The starting design is a 120-residue nanobody that lies against a largely helical surface of a phage protein from Anaerofustis. The target sequence may be just one domain of that protein.

Target: MKDSILNEIYYGDFEPIEQFAYSLDEYKKMYYEVCEKENDIRYRLPKELEKDYVNLMNKIFLLEPLAVKDAFIMGFKAGARIMVEVFEE

Starting design: QVQLQESGGGSVQAGGSLRLSCVASGSIFRPYFTDWYRQAPGKQRELVAGIMRGGITFYGDFVKGRFTISRDNAKNTVYLQMDSLKPEDTAVYYCAAFFVFSPEEANRYWGHGTQVTVSS

Predicted complex (target, then binder):
Amino acid sequence: MKDSILNEIYYGDFEPIEQFAYSLDEYKKMYYEVCEKENDIRYRLPKELEKDYVNLMNKIFLLEPLAVKDAFIMGFKAGARIMVEVFEE
Amino acid sequence: QVQLQESGGGSVQAGGSLRLSCVASGSIFRPYFTDWYRQAPGKQRELVAGIMRGGITFYGDFVKGRFTISRDNAKNTVYLQMDSLKPEDTAVYYCAAFFVFSPEEANRYWGHGTQVTVSS
């Protein structure tokens, strides 16, 4: 019999950020293209622009983990609300 | 201050294997993504492979299933297993990792590189 999610929580084995597996091929392809283009542009930048470019790219890269965290929280709360309404009389 | 250290490079004959390691120190956080790049003499650096939190992995087309990226979160280490090595894989291999410390603070760090030499 499979372990319950409560067992995973009790034993510290429930880690959504590490256990989420995104499999969209479009995302993987886009990630690769962004990294390649970013590297190409960085190689050709004048030195006086390099610091500002790095700061910009760090902020751009930060947008995704923030959005993913927000989407996880919203999805979890939505699921919980659905279950409360399903079992309410 | 995060530091990345590559290891596992060396010389090997064509068809051989090497496993590179990228160990992160100086932070309690795990990287959000870690990539391997390589740079041959006189060439522009190119993306080899990447791994993100959640287990998403990416590979350059030239890899053709010969390399596998993986991680050990307990050791804060990312590995690049390189099999069926060819002379054209000769390069300095660098890891780069992006860390998120807070909603306002994130940075990308680079290691110093490890040499891989594949002889015919």
């Amino acid at each position: 019999m499979k372990d319950s999610i409560l067992n995973e929580i009790y034993y510290g084995d429930f880690e959504p950020i590490e256990q989420f597996a995104y499999s969209l091929d479009e995302y993987k392809k886009m990630y690769y293209e962004v990294c390649e283009k970013e590297n190409d542009i960085r190689y050709r930048l004048p030195k006086e622009l390099e610091k500002d470019y790095v700061n910009l790219m760090n902020k751009i890269f930060l947008l995704e983990p923030l959005a993913v965290k927000d989407a996880f929280i919203m999805g979890f709360k939505a699921g919980a609300r659905i279950m409360v309404e399903v079992f309410e009389e | 201050q995060v530091q990345l250290q590559e290891s596992g490079g060396g010389s090997v004959q064509a068809g051989g294997s090497l496993r590179l390691s990228c160990v992160a120190s100086g932070s309690i956080f795990r990287p959000y993504f870690t990539d391997w790049y390589r740079q041959a003499p006189g060439k522009q650096r190119e993306l080899v492979a990447g791994i993100m939190r959640g287990g998403i992995t990416f590979y350059g087309d030239f890899v053709k299933g010969r390399f596998t990226i993986s991680r050990d979160n307990a050791k804060n280490t990312v590995y690049l297993q390189m099999d069926s090595l060819k002379p054209e894989d000769t390069a300095v291999y660098y890891c780069a990792a992006f860390f998120v410390f807070s909603p306002e603070e994130a940075n990308r760090y680079w290691g110093h590189g490890t040499q891989v030499t594949v002889s015919s």

Every structure and change in binding described here comes from computation, not from experiment. Residues are numbered sequentially along each chain, without an antibody numbering scheme, and belong to the binder unless marked as the target's.

CDR1 puts F33 between target Y31 and F61. CDR2 lies against target Y22, Y27, K28 and Y31, with R53 forming a salt bridge to target E18. CDR3 covers target F61, L62 and P65, while framework residues meet the helix running from target Y32 to Y43.

## Design 1

The replacements are F58L in CDR2, where phenylalanine rests on target Y31, and E104T in CDR3, where glutamate only grazes target L62. The design ranks about level with the start, which is retained. L58 reaches both target Y31 and Y32, and T104 stays peripheral. Neither the ring nor the charge seems essential.

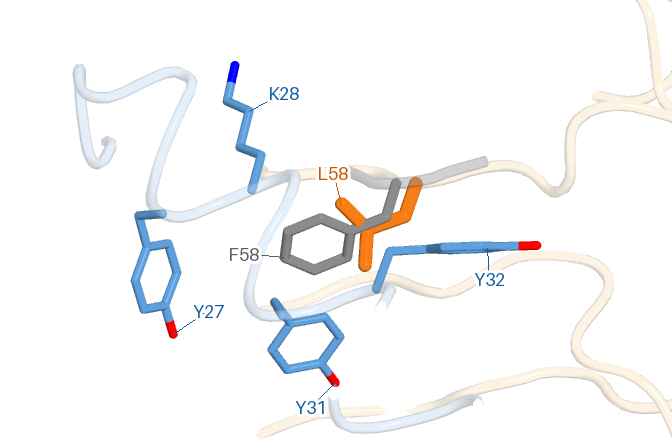
F58L beside target Y27, K28, Y31 and Y32, with the old side chain gray, the new one orange and the target's residues blue. The close-ups each come from a single predicted structure, whose polar contacts are dashed; a bond that most other predictions lack is treated as absent in the text.

## Design 2

D35E lengthens a CDR1 acid at the fringe of target Y31 and C35, and F98A removes a CDR3 ring lying against target N58, F61 and L62. This is a far poorer predicted binder, and both are dropped. No reliable pose emerges. Alanine probably leaves a hydrophobic gap, though the longer acid may contribute.

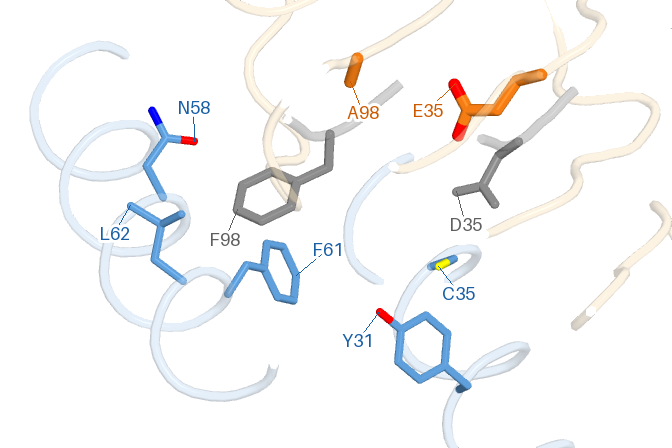
F98A and D35E with target Y31, C35, N58, F61 and L62.

## Design 3

Y32S shrinks a CDR1 residue that rests on target P65, while F98M puts a flexible chain in place of the ring at target F61 and L62. The pair ranks lower and is discarded. The complex cannot be placed with confidence. Aromatic rings stack well on proline and on each other, so either loss could matter.

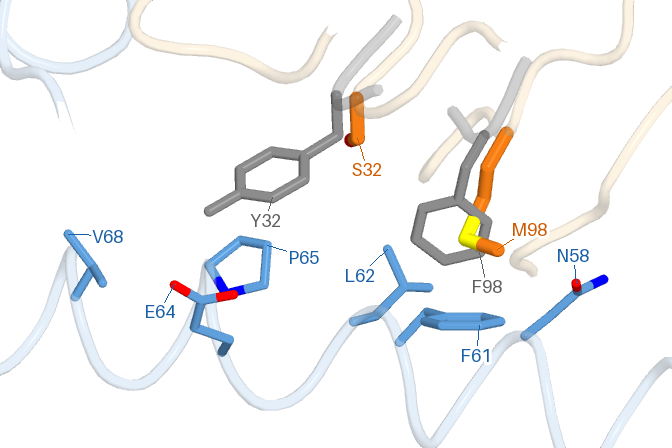
F98M and Y32S with target N58, F61, L62, E64, P65 and V68.

## Design 4

G54N adds a side chain in CDR2, where glycine skims target I17, E18, F20 and A21. N107Y replaces a CDR3 hydrogen-bond partner of target N58. The design outperforms the start in silico and becomes the best design so far.

N54 now sits against target A21, while Y107 hardly meets target N58. Elsewhere, L47 gains a backbone hydrogen bond to target E36, W110 settles on target R42, and R71 loses its salt bridge to target E18. Asparagine may fill unused space beside the target loop, but the two effects cannot be separated.

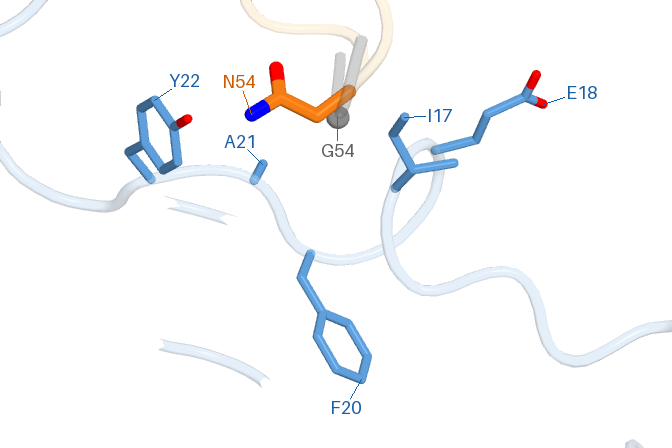
G54N with target I17, E18, F20, A21 and Y22.

## Design 5

F98Y adds a hydroxyl to the ring at target N58, F61 and L62, and A106V enlarges a neighbouring CDR3 contact with target L62. By the model, this design is much less likely to bind, so neither is kept. Its pose is uncertain. Burying a hydroxyl or crowding the loop could each be costly.

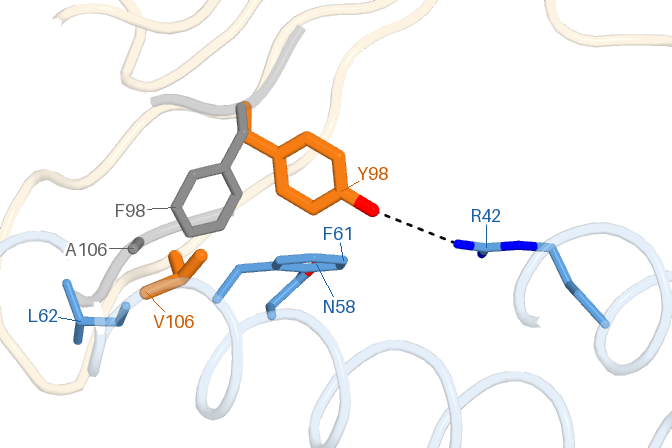
F98Y and A106V with target R42, N58, F61 and L62.

## Design 6

F33V shortens the residue between target Y31 and F61. R108M neutralizes a CDR3 arginine that pairs with target E38, lies on target F61 and makes a backbone hydrogen bond to target N58, but also sits near the positive target R42. The design ranks worse and is set aside.

V33 only brushes target Y31, and M108 only brushes target N58. Relief from charge repulsion and a new L47 backbone bond to target Y32 apparently cannot repay the lost packing and salt bridge.

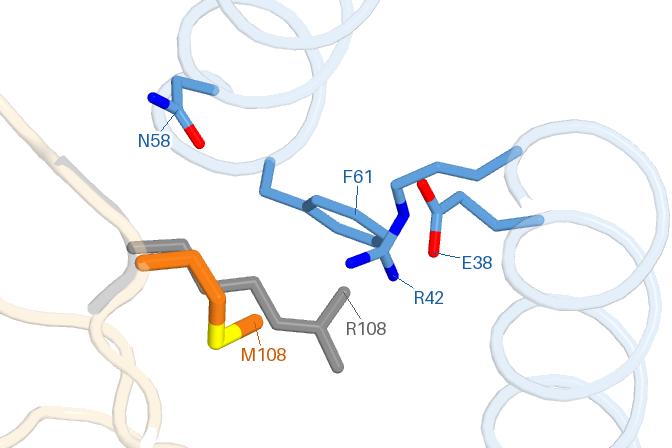
R108M with target E38, R42, N58 and F61.

## Design 7

N54R puts a long, charged chain at the contact with target A21, and V100P alters a CDR3 residue resting on target L62. The result underperforms badly in silico and is not carried forward. No dependable pose is found. Arginine may be too long here, or proline may distort CDR3.

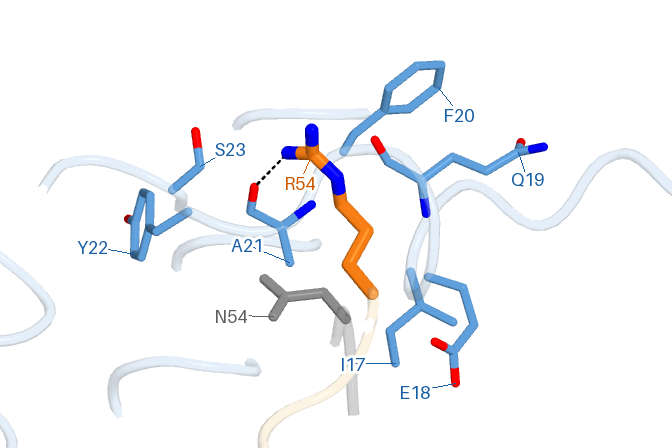
N54R beside target residues I17 through S23.

## Design 8

E104T changes the acid that grazes target L62, and A106G removes a methyl group lying against that same leucine. This design ranks higher, and both replacements enter the best design so far.

T104 and G106 make only glancing contacts, so the interface does not explain the gain. Since E104T was part of a neutral pair in design 1, glycine may be the contributor, perhaps by letting CDR3 relax.

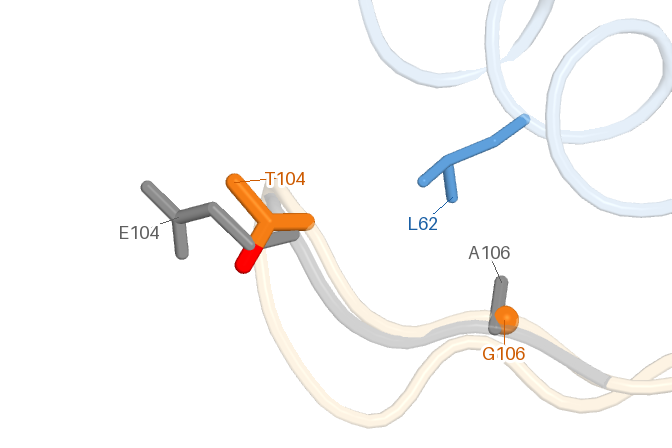
A106G and E104T with target L62.

## Design 9

F98H puts a smaller, polar ring where phenylalanine meets target N58, F61 and L62. V100M lengthens the residue covering target L62 and P65. The design ranks far lower and is abandoned. Its placement is unresolved, but histidine probably suits this oily patch poorly, and methionine may not fit valine's space.

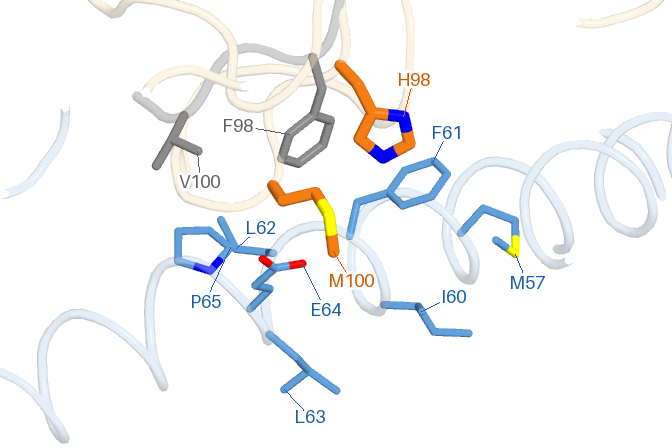
V100M and F98H, laid onto the earlier design's pose, with target M57 and I60 through P65.

## Design 10

Y32F removes the hydroxyl from a ring now resting on target E64 and P65, and F33L replaces the ring between target Y31 and F61. The outcome is a poorer predicted binder, and neither is adopted.

F32 keeps both partners, but L33 loses target F61. V100 also leaves target P65, and several backbone hydrogen bonds rearrange. Leucine seems unable to span the two target rings.

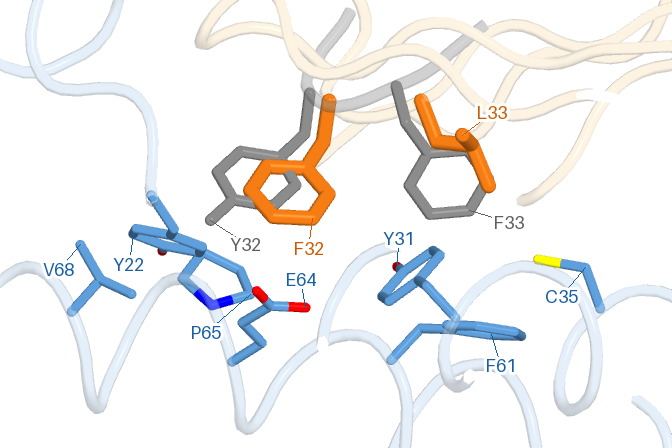
Y32F and F33L with target Y31, F61, E64, P65 and their neighbours.

## Design 11

Y32F returns at target E64 and P65, this time with F33S at target Y31 and F61. The pair underperforms in silico and is dropped.

F32 again holds its contacts. S33 hydrogen-bonds to target Y31 but gives up the packing, and M52 loses target Y27. Valine, leucine and serine at position 33 all miss target F61, which suggests that the phenylalanine's reach matters.

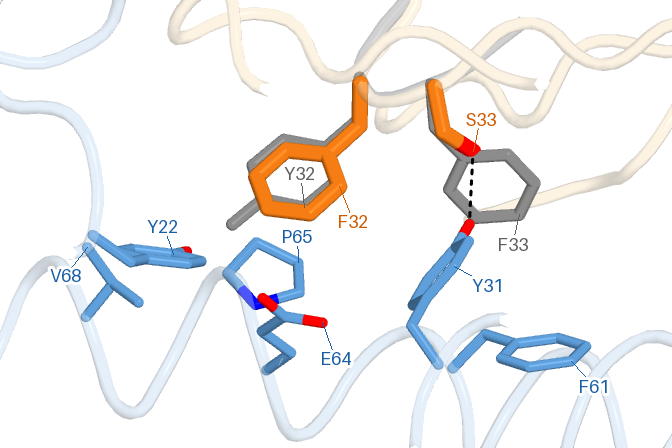
Y32F and F33S with target Y31, F61, E64, P65 and their neighbours.

## Design 12

Y59F alters a CDR2 residue at the edge of target Y32, and P103R a CDR3 residue at the edge of target L62 and L66. The ranking is essentially unchanged, so the best design so far stands. F59 remains marginal and R103 lies against target L66, while L47 loses its backbone bond to target E36. These rim positions appear tolerant.

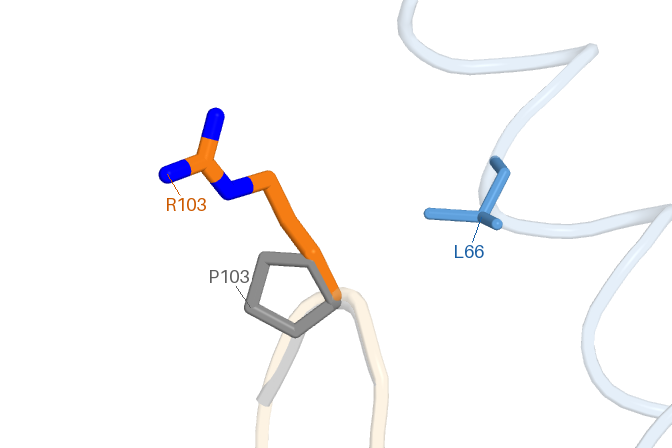
P103R with target L66.

## Design 13

I56L moves the branch point of a CDR2 side chain nestled against target A21, Y22 and K28. G106T adds bulk where glycine skims target N58 and L62. The model finds this design far less likely to bind, and both are rejected.

No convincing pose results. Threonine, like valine in design 5, branches close to the backbone and may crowd position 106, although leucine could also misfit at 56.

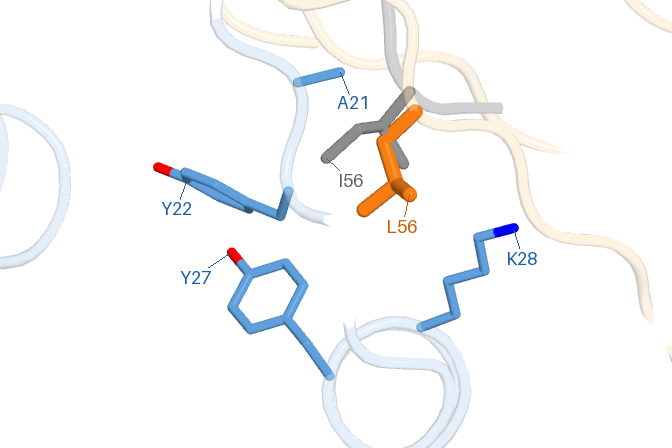
I56L with target A21, Y22, Y27 and K28.

## Design 14

Y32V takes away the ring on target E64 and P65, and Y107N restores the original residue beside target N58. The design ranks much worse and goes no further. Its pose is unreliable, as with serine at position 32, whereas phenylalanine preserved the contacts. This suggests a need for a ring there, though the reversion may also hurt.

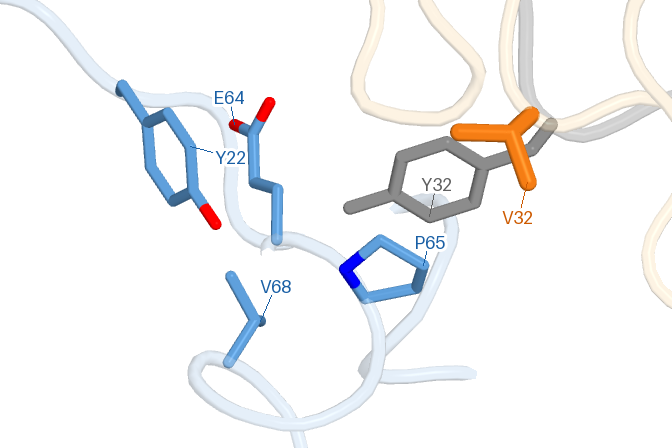
Y32V with target Y22, E64, P65 and V68.

## Design 15

R53N removes the arginine that lies along target I17 and E18 and pairs with the latter. N54K replaces the asparagine against target A21. The design ranks lower and is not kept.

N53 only grazes its former partners, and K54 finds no stable contact. R71 regains its salt bridge to target E18, but Y32 loses target E64 and L47 its bond to target E36. Moving the positive charge one position along apparently sacrifices both residues' contacts.

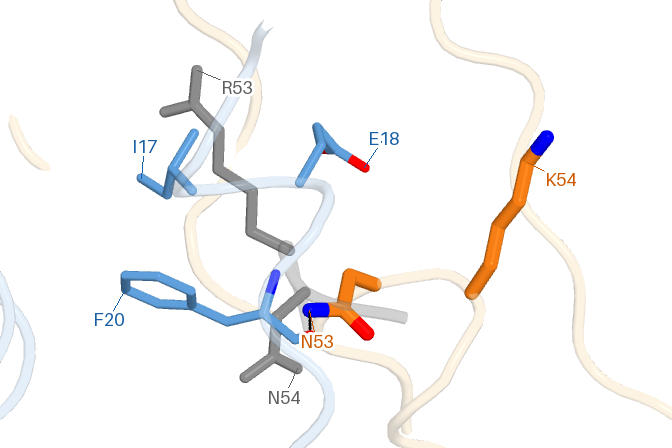
N54K and R53N, with the old binder laid onto the new pose, beside target I17, E18 and F20.

## Design 16

F98R introduces a charge at target N58, F61 and L62, and Y107F removes a hydroxyl from a residue just within reach of target N58. This is a much poorer predicted binder, and both are discarded. The model settles on no clear pose. A charge in the hydrophobic patch is the likelier cause.

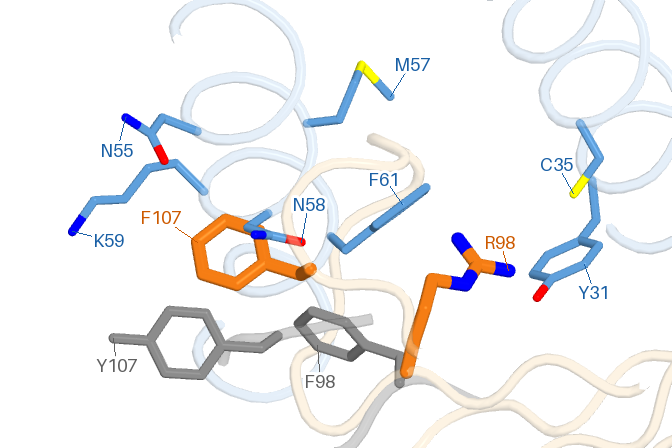
F98R and Y107F, laid onto the earlier design's pose, with target Y31, C35, N58, F61 and their neighbours.

## Design 17

I56V trims the residue against target A21, Y22 and K28, and F58L replaces the ring on target Y31. Together they give a better predicted binder, which becomes the best design so far.

V56 keeps its partners and L58 adds target Y32. N54 now also lies against target F20 and D35 against target Y31, though Q44 loses its packing with target Y43. The smaller side chains may let CDR2 sit closer. F58L brought no gain in design 1, so the benefit may depend on valine or on the replacements kept since.

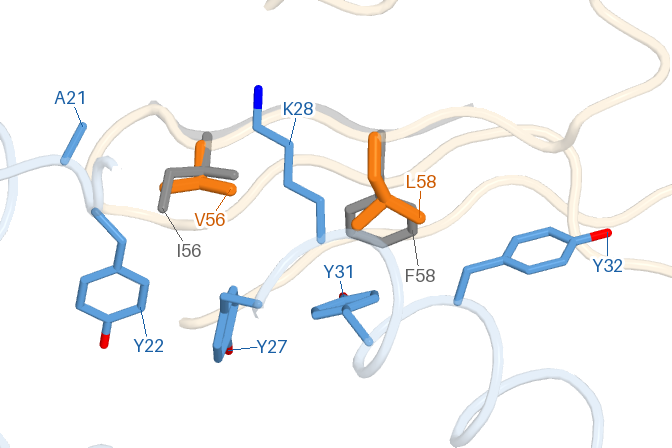
I56V and F58L with target A21, Y22, Y27, K28, Y31 and Y32.

## Design 18

R53S shortens the arginine at target I17 and E18, while S102R adds an arginine in CDR3 at the margin of target L62. The design ranks far worse and is set aside. Both new residues make only slight contact, and D35 loses its packing with target Y31. The missing salt bridge probably matters, and a distant positive charge cannot replace it.

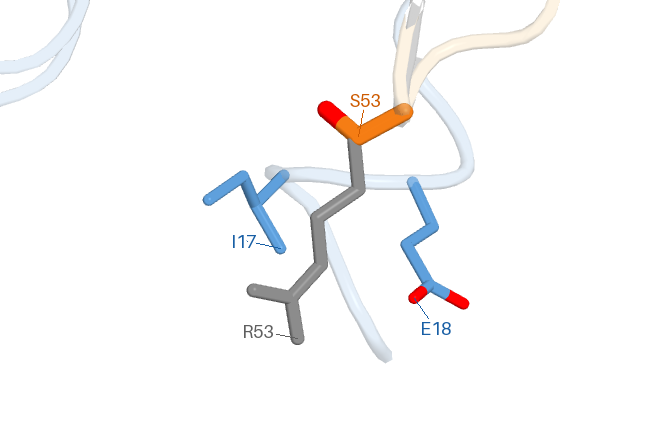
R53S with target I17 and E18.

## Design 19

D35M replaces an acid that now both hydrogen-bonds to and rests on target Y31, and R53S again removes the partner of target E18. The pair underperforms by a wide margin in silico, and neither is kept.

M35 keeps only the packing, and S53 bonds to the backbone of target I17. L47 and L58 gain contacts, but L47 leaves target C35 and M52 leaves target Y22 and Y27. A short polar residue seems a poor substitute for R53, although losing the D35 hydrogen bond may add to the cost.

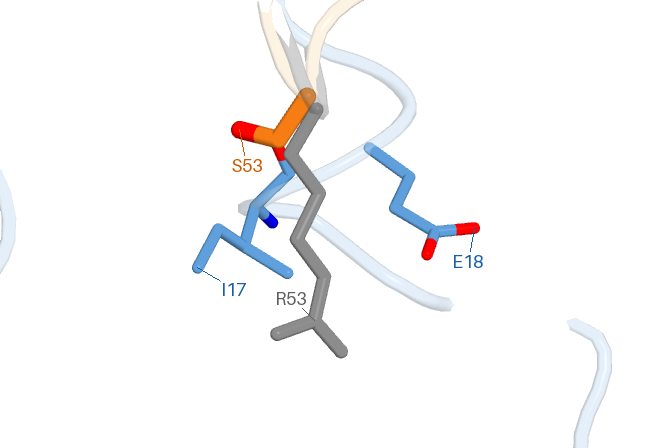
R53S beside target I17 and E18.

## What the target wants

The best overall is design 17, carrying G54N, I56V, F58L, E104T, A106G and N107Y. It ranks far higher than the start, and its predicted interface is moderately confident.

Final design: QVQLQESGGGSVQAGGSLRLSCVASGSIFRPYFTDWYRQAPGKQRELVAGIMRNGVTLYGDFVKGRFTISRDNAKNTVYLQMDSLKPEDTAVYYCAAFFVFSPTEGYRYWGHGTQVTVSS

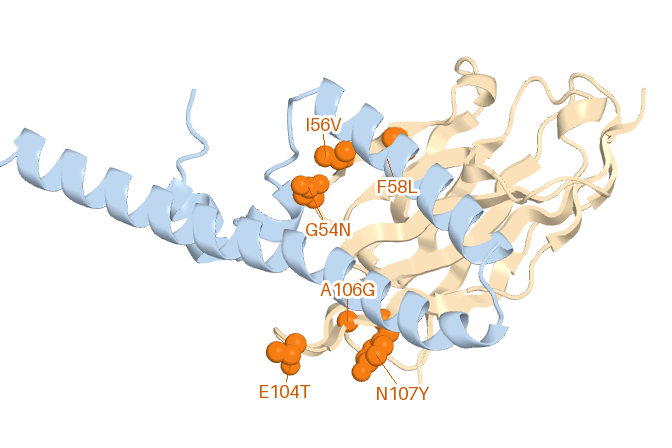
The final complex, with the target pale blue, the binder pale orange and the side chains that differ from the start as orange spheres.

Because replacements came in pairs, lessons about single positions are inferences. The predictions favor an aromatic core: F98 on target F61 and L62, F33 between target Y31 and F61, and a ring at position 32 over target P65. Every design that changed F98 or F33 ranked lower. V100 extends this hydrophobic cover.

In CDR2, they favor R53 paired with target E18, compact V56 and L58, and N54, which in the final model hydrogen-bonds to the backbone of target I17 and F20. D35 at target Y31 and R108 at target E38 also appear worth keeping, as does Y107, despite its slight contact. Glycine is favored at 106, while positions 59, 103 and 104 seem permissive.

The predictions argue against shrinking the core rings or making them polar, shortening R53, placing long basic residues at 54, and adding branched side chains at 106.